# Side-chain changes in a minibinder against an smtB homolog

The target was the transcriptional repressor smtB homolog from Actinomycetes, possibly a single domain of it.

Target sequence: MDEVASAIADPVRREILELLRGTRLTAGEIAGHFPISRPAISRHLRVLRDSGLVHYELVGRQRYYRLDTAPFEALTRWLTGFAEAASWKRHLDALDTEVYRTRRERRTADDATAADHTTTQENTA

Starting minibinder sequence: SPEVEYYREFAEEHGVDPKLGDLAEMVEREIRRILRRGVGSRRARRALRALTTLLEIVAFLFRMLAN

Folding the sequences together gives this model.
């Protein structure tokens, strides 16, 4: 849940997902749509893949990325709990904490962009 | 407001859970409530940011899940 929410809280990642609607693209093709570096796009794709929103297939030596909307089902169910709950303001407080955590994770990932370290040793401190 | 009713009706017509439309309505009402009271406090500004992000996520889900 928090990985999907974190992944789509970033507007660049939302745009990447929209590009992948009904199509498959290489990282180079995706990067052509943005004024940011290729390593930054690769980092975004890793976050999206780790959240389950993006998968790739190898066709020759090329990775073709595609959208998988299945994780949105669980997120939608969680979000719609706000609309049904009598105390939705308490859920709003919980959401504020989740959004704050998402922003911290994004900043941490951006700060570590120079290294393609997805190792478990990269704990936040 | 007409934008909130649009989300609910849009959701129903495009196979998106209409409760997301209800959520968008609730979020917009709370945003308007905070803006009426003023955003002078840190707590109010934080709440406004969270609600704005939530609305962006809901709108994004509408776009991604609609046919």
């Amino acid at each position: 849940m928090d990985e999907v929410a974190s992944a789509i809280a970033d507007p660049v990642r939302r745009e990447i997902l929209e590009l992948l609607r009904g199509t498959r693209l290489t990282a180079g093709e995706i990067a052509g749509h943005f004024p940011i570096s290729r390593p930054a796009i690769s980092r975004h794709l890793r976050v999206l893949r780790d959240s389950g929103l993006v998968h790739y297939e190898l066709v020759g030596r090329q990775r073709y990325y595609r959208l998988d909307t299945a994780p949105f089902e669980a997120l939608t169910r969680w979000l719609t709990g706000f609309a049904e709950a009598a105390s939705w303001k308490r859920h709003l407080d919980a959401l504020d904490t989740e959004v704050y955590r998402t922003r911290r994770e994004r900043r941490t990932a951006d700060d570590a962009t120079a290294a393609d370290h997805t190792t478990t040793q990269e704990n936040t401190a | 407001s007409p934008e909130v009713e649009y989300y609910r009706e849009f959701a129903e017509e495009h196979g998106v859970d209409p409760k997301l439309g209800d959520l968008a309505e609730m979020v917009e009402r709370e945003i308007r409530r905070i803006l009426r009271r003023g955003v002078g406090s840190r707590r109010a500004r934080r709440a406004l940011r969270a609600l704005t992000t939530l609305l962006e996520i809901v709108a994004f889900l509408f776009r991604m899940l609609a046919n």

All structures and binding effects here are model predictions, and experiments might show something different.

1. The first variant changed E to W at position 56 and F to Y at position 60, and scored about level with the starting design. On binder helix 3, W56 traded a salt bridge with target R14 for packing against target I8 and R14. Y60 hydrogen-bonded to the backbone of R14 but lost the phenylalanine's contacts with target L17 and E18. Gains and losses may have cancelled as the binder shifted, and the starting design remained the incumbent.

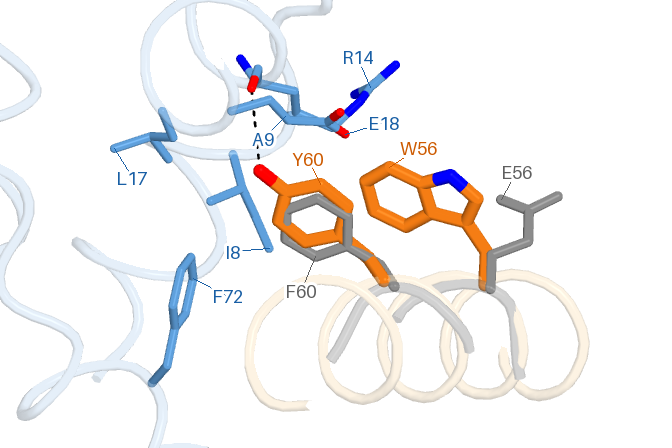
Binder E to W at position 56 and F to Y at position 60, with old side chains gray, new ones orange and target residues, including I8, R14 and F72, blue. Each close-up shows one of several predicted models, with close polar atoms joined by dashes; some don't hold up in repeat predictions, and the text doesn't count them.

2. Changing K to E at position 19 and E to D at position 30 made little computed difference. On binder helix 2, K19 had rested against target T80 and formed a salt bridge with target E84, whereas E19 kept only T80. The shorter D30 just grazed target W88, where E30 had packed. The salt bridge seemed dispensable in this pairing, but neither change was kept.

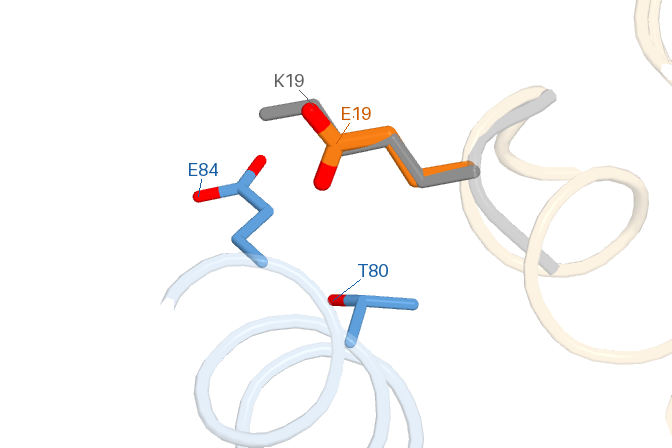
Binder K to E at position 19, beside target T80 and E84.

3. D to R at position 17 was inferior by the score. The aspartate, in the loop before binder helix 2, had only brushed target T76 and T80, and the arginine found no lasting partner. The binder moved, bringing its L23 and V27 onto target W88 but its E30 near target D93. Repulsion between those acids, or a disturbed loop, may have outweighed the new packing.

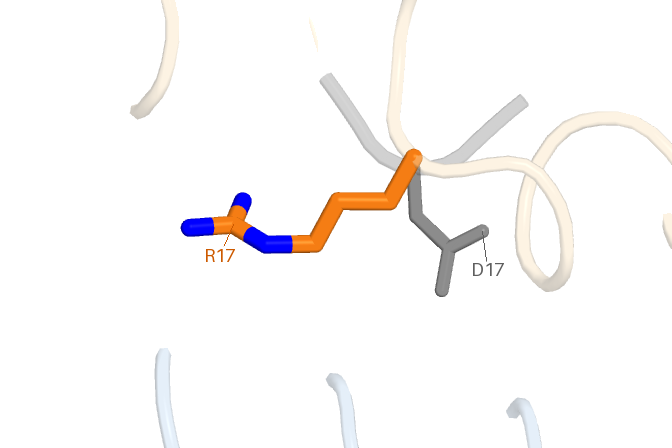
Binder D to R at position 17, with no target residue near enough to draw.

4. L to F at position 20, combined with E to D at position 30, was computed to be strongly unfavorable. Binder L20 had fitted against T76, L79 and T80 on a target helix, while the phenylalanine reached only T76. Binder D30 lost target W88, and binder L51 lost target L92. A rigid ring may have fitted poorly in the leucine's place, though this variant alone could not separate the two changes.

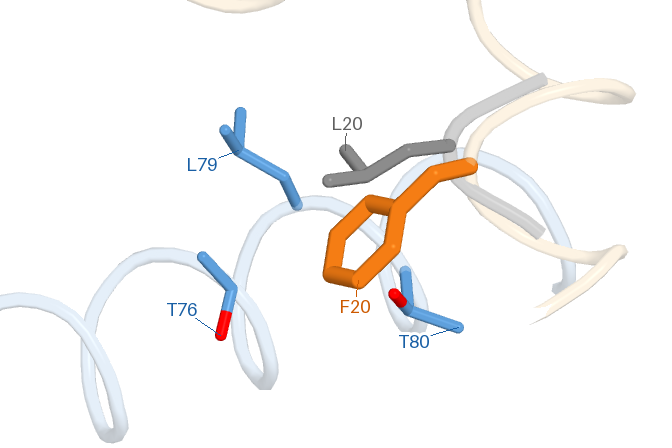
Binder L to F at position 20, with target T76, L79 and T80.

5. With F to W at position 60, the score stayed about the same. The tryptophan preserved the contacts with target I8, R14, L17, E18 and F72 and added a hydrogen bond to the R14 backbone. Further contacts appeared, including a salt bridge from binder R49 to target D96. The site apparently had room for a larger aromatic ring, but the additions brought no clear predicted benefit and the incumbent stayed.

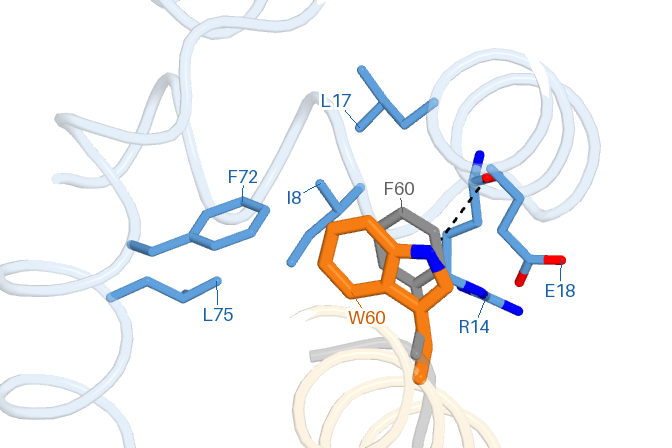
Binder F to W at position 60, among target I8, R14, L17, E18, F72 and L75.

6. A change of M to L at position 64 proved inferior by the score. Near the end of binder helix 3, the methionine had touched target L17, E18, R21, L67 and F72. Leucine lost L17 and L67, and in the altered pose binder I57 left target I8. Both side chains are hydrophobic, so shape probably mattered: branched leucine lacks the reach and flexibility of methionine.

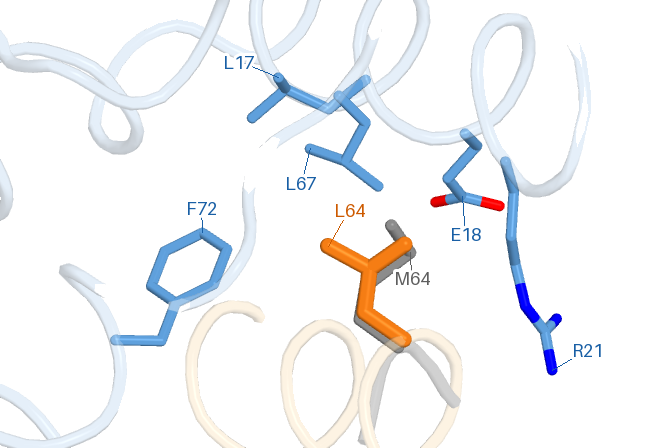
Binder M to L at position 64, with target L17, E18, R21, L67 and F72.

7. On its own, L to F at position 20 was computed to be unfavorable. The binder shifted, and the ring merely skimmed target T76, giving up the leucine's packing there and on target L79 and T80. This supported a poor fit for phenylalanine. The larger penalty in variant 4 suggested that binder D30 had added harm there, despite being tolerated in variant 2.

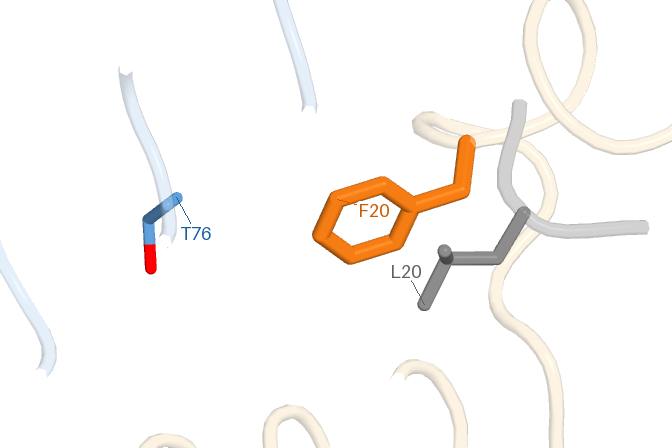
Binder L to F at position 20, next to target T76.

8. T to E at position 53 together with F to I at position 62 was superior by the score. On binder helix 3, T53 had lain against target V99, but E53 had no persistent target contact, and neither did the old or new residue at 62. The binder settled differently, with its L61 now reaching target I8. That hydrophobic contact may have helped, although neither change could be credited separately. This variant became the incumbent, carrying both changes forward.

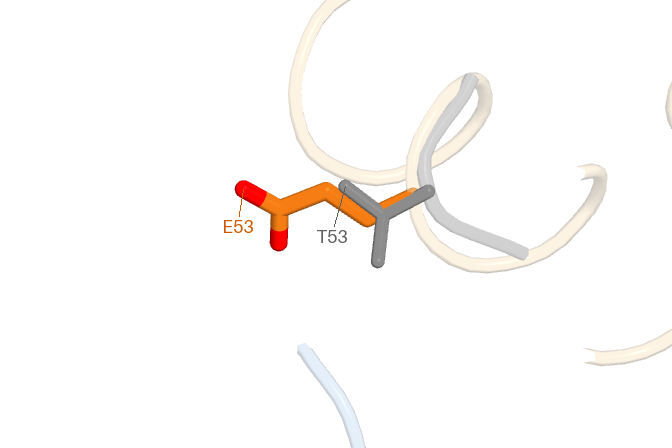
Binder T to E at position 53, with no target residue within drawing range.

9. The pairing of R to Q at position 37 and A to N at position 50 was computed to be roughly neutral. In the incumbent, neither binder position engaged the target, and the two amide side chains did not either. That was consistent with the flat result, even though the pose moved. Both changes were dropped.

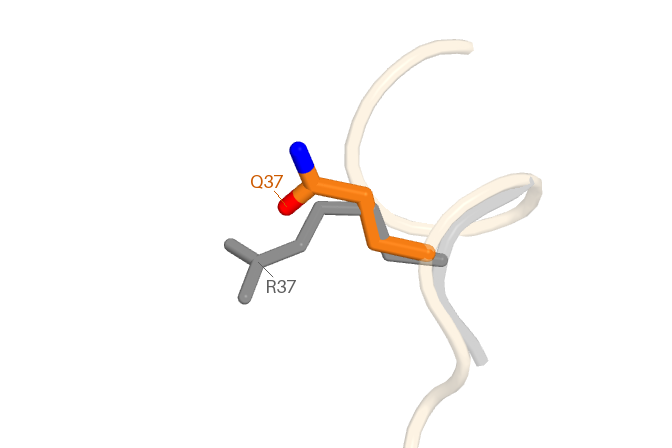
Binder R to Q at position 37, with no target residue close enough to show.

10. The score rated K to Y at position 19 inferior to the incumbent. Tyrosine still lay against target T80 and E84 but could not form the lysine's salt bridge. Since variant 2 had lost that bridge without a clear penalty, its absence was unlikely to be the whole cause. The bulky ring may have driven the accompanying shift, which put binder R33 near the likewise positive target K89.

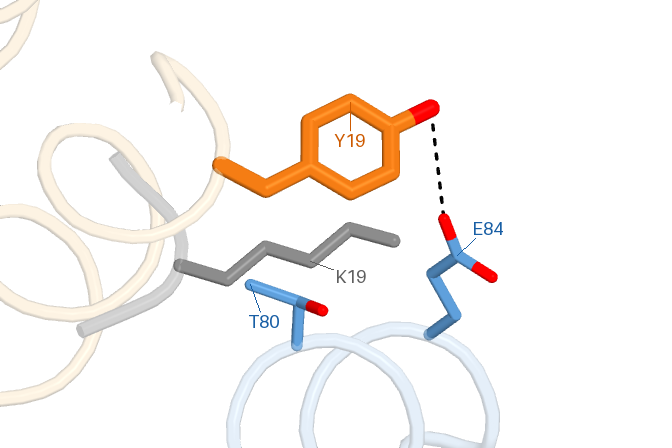
Binder K to Y at position 19, alongside target T80 and E84.

11. Changing E to A at position 12 and L to E at position 35 left the score essentially unchanged. These positions, on binder helices 1 and 2, had no stable target contacts before or after. Binder L20 slipped off target L79 as the pose adjusted, at no evident cost. The incumbent was retained.

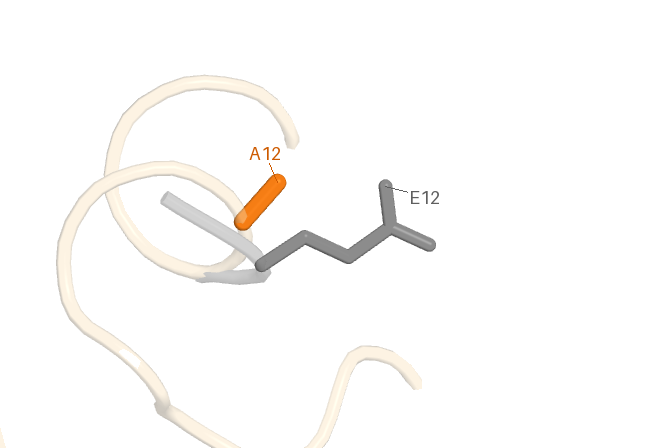
Binder E to A at position 12, with no target residue near enough to appear.

12. A to F at position 59 was computed to be favorable. Neither side chain at this site on binder helix 3 held a contact with the target. As the pose changed, binder M26 gained target A83, while binder L20, L61 and L65 lost target L79, I8 and F72, respectively. These contacts did not explain the improvement, though the ring might have altered packing within the binder. F59 joined E53 and I62 in the new incumbent.

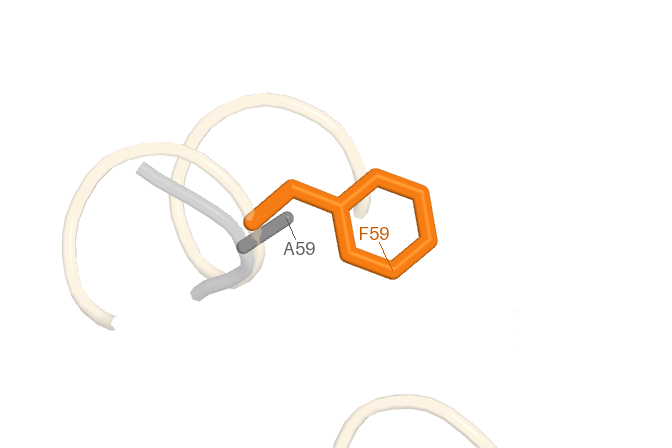
Binder A to F at position 59, with no target residue close enough to draw.

13. Reversing a charge, R to E at position 29, gave a score comparable to the incumbent's. The pose moved, but neither residue on binder helix 2 engaged the target consistently. With no partner, the sign of the charge probably mattered little, and the change was not adopted.

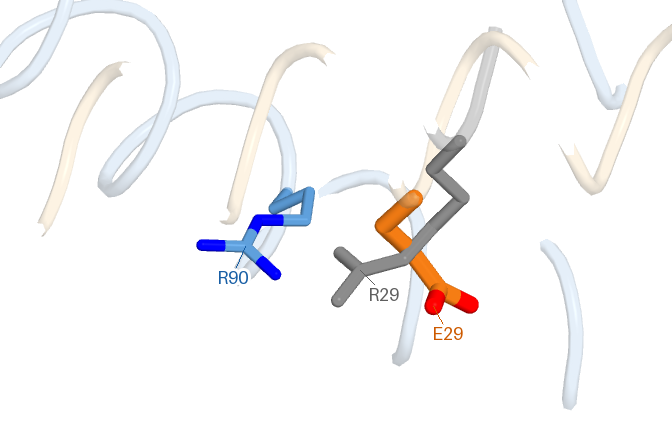
Binder R to E at position 29, shown with target R90.

14. M to R at position 26 plus E to Q at position 56 was about neutral by the score. Binder R26 kept the methionine's contact with target A83, hydrogen-bonded to its backbone and reached target W88. Meanwhile, uncharged binder Q56 gave up the salt bridge to target R14, and binder L23 left A83. The effects may have offset each other or simply been small, and the incumbent stood.

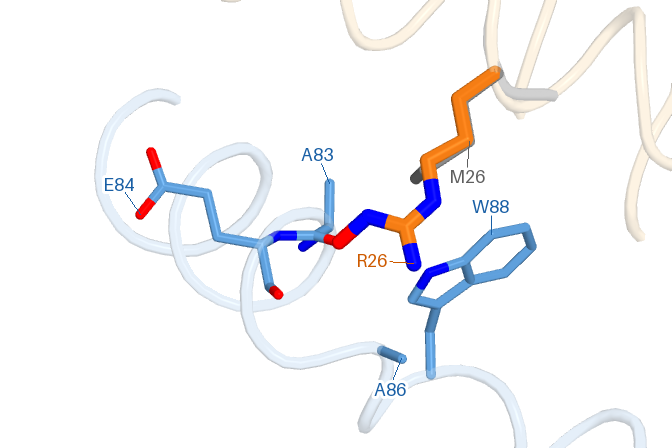
Binder M to R at position 26, near target A83, E84, A86 and W88.

15. A variant with F to V at position 60 and M to Y at position 64 was far inferior by the score. Binder V60 retained target I8, R14 and F72 but lost L17 and E18. Binder Y64 kept all the methionine's partners and added hydrogen bonds to target E18, including its backbone. Valine may have underfilled its site, or tyrosine may have crowded the shifted interface; the two effects could not be told apart.

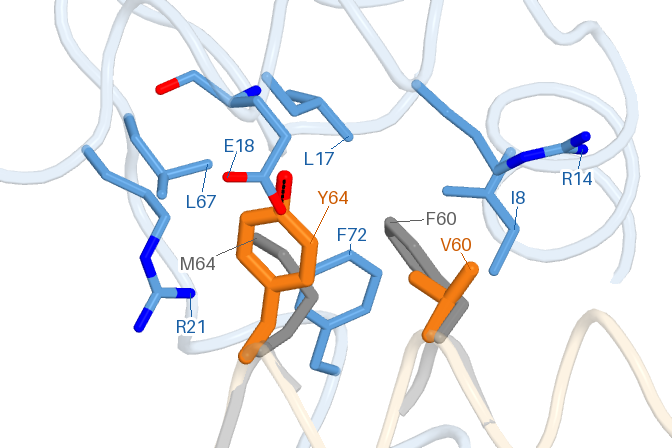
Binder F to V at position 60 and M to Y at position 64, among target I8, R14, L17, E18, R21, L67 and F72.

16. R to E at position 46 had no appreciable computed effect. The arginine on binder helix 3 had lacked a regular target partner, and after a shift the glutamate made only glancing contact with target R104. The charges were complementary, but the encounter was presumably too marginal to matter. The incumbent kept its arginine.

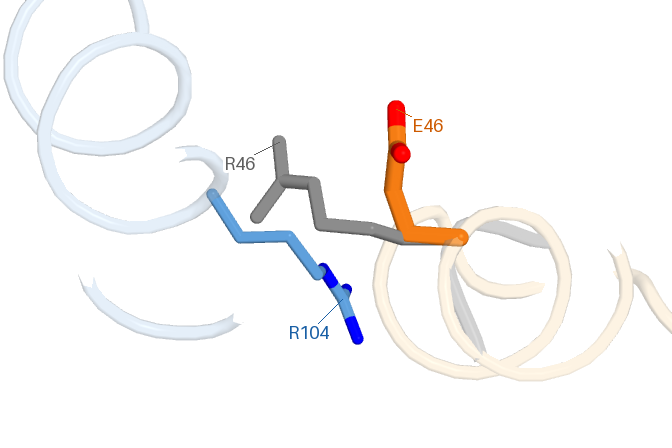
Binder R to E at position 46, with target R104.

17. Combining M to Q at position 26 with A to K at position 50 roughly tied the incumbent's score. Binder Q26 stayed against target A83 and added a hydrogen bond to its backbone. Where the alanine had made no contact, binder K50 met target Y100 and formed a salt bridge with target D96. Binder V27 and L54 also gained packing, while binder K19 lost its packing against target E84. The broader interface gave no clear predicted advantage, so neither change was kept.

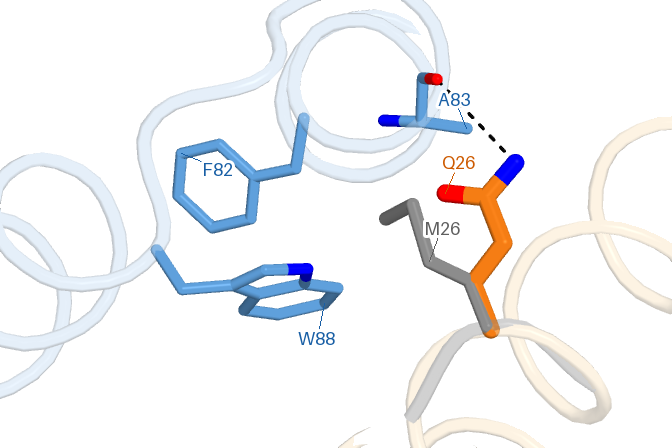
Binder M to Q at position 26, beside target F82, A83 and W88.

18. D to Y at position 17 was computed to be unfavorable. The incumbent's aspartate had no sustained target contact, whereas tyrosine leaned on target T76 in a shifted pose. Because arginine had also scored lower here, the aspartate's value may have lain within the binder. Aspartate often caps the start of a helix, and it could have done so for helix 2.

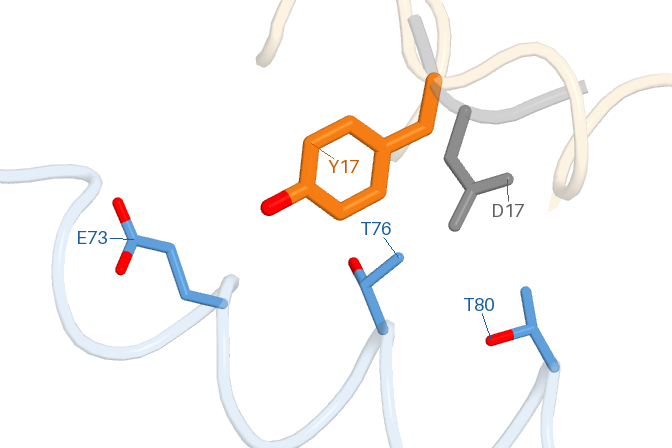
Binder D to Y at position 17, near target E73, T76 and T80.

The best design overall was variant 12, which carried T to E at position 53, A to F at position 59 and F to I at position 62. It was far superior to the starting design by the score, and its interface was predicted with confidence.

Final sequence: SPEVEYYREFAEEHGVDPKLGDLAEMVEREIRRILRRGVGSRRARRALRALTELLEIVFFLIRMLAN

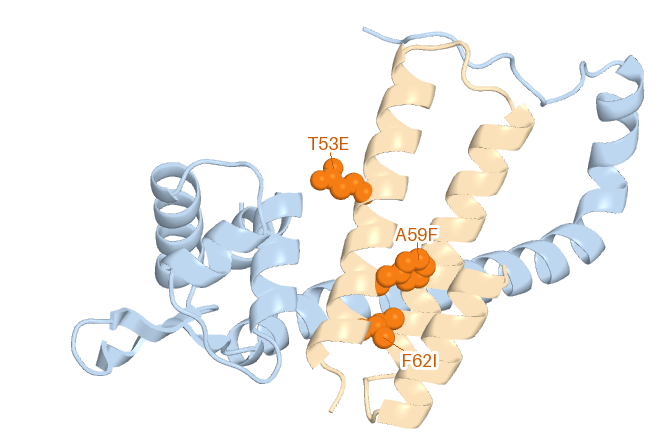
The whole final complex, with the target pale blue, the binder pale orange and side chains that differ from the start as orange spheres.

The predictions favored a binder whose helix 3 covered the target patch around I8, L17, L67 and F72 with large hydrophobic side chains. Binder position 60 suited an aromatic ring, with tryptophan and, in a paired change, tyrosine tolerated in place of phenylalanine. Position 64 did best with flexible methionine, and binder L61 rested on target F72 and L75. Binder E56 and R63 formed salt bridges with target R14 and E18, respectively, although E56 was replaceable in paired changes, and L61 and R63 were never varied.

On binder helix 2, the predictions favored K19 and L20 against target T76, T80 and E84, with binder L23 and M26 continuing along target L79 and A83. Position 26 also accepted long polar side chains in paired changes, and the preceding loop did best with D17. The changes to avoid were arginine or tyrosine at 17, tyrosine at 19, phenylalanine at 20, leucine at 64, and valine at 60 together with tyrosine at 64. Added hydrogen bonds and salt bridges did not deliver better predicted binding. The gains came with binder E53, F59 and I62, which made no lasting target contact and may have helped position the residues that did.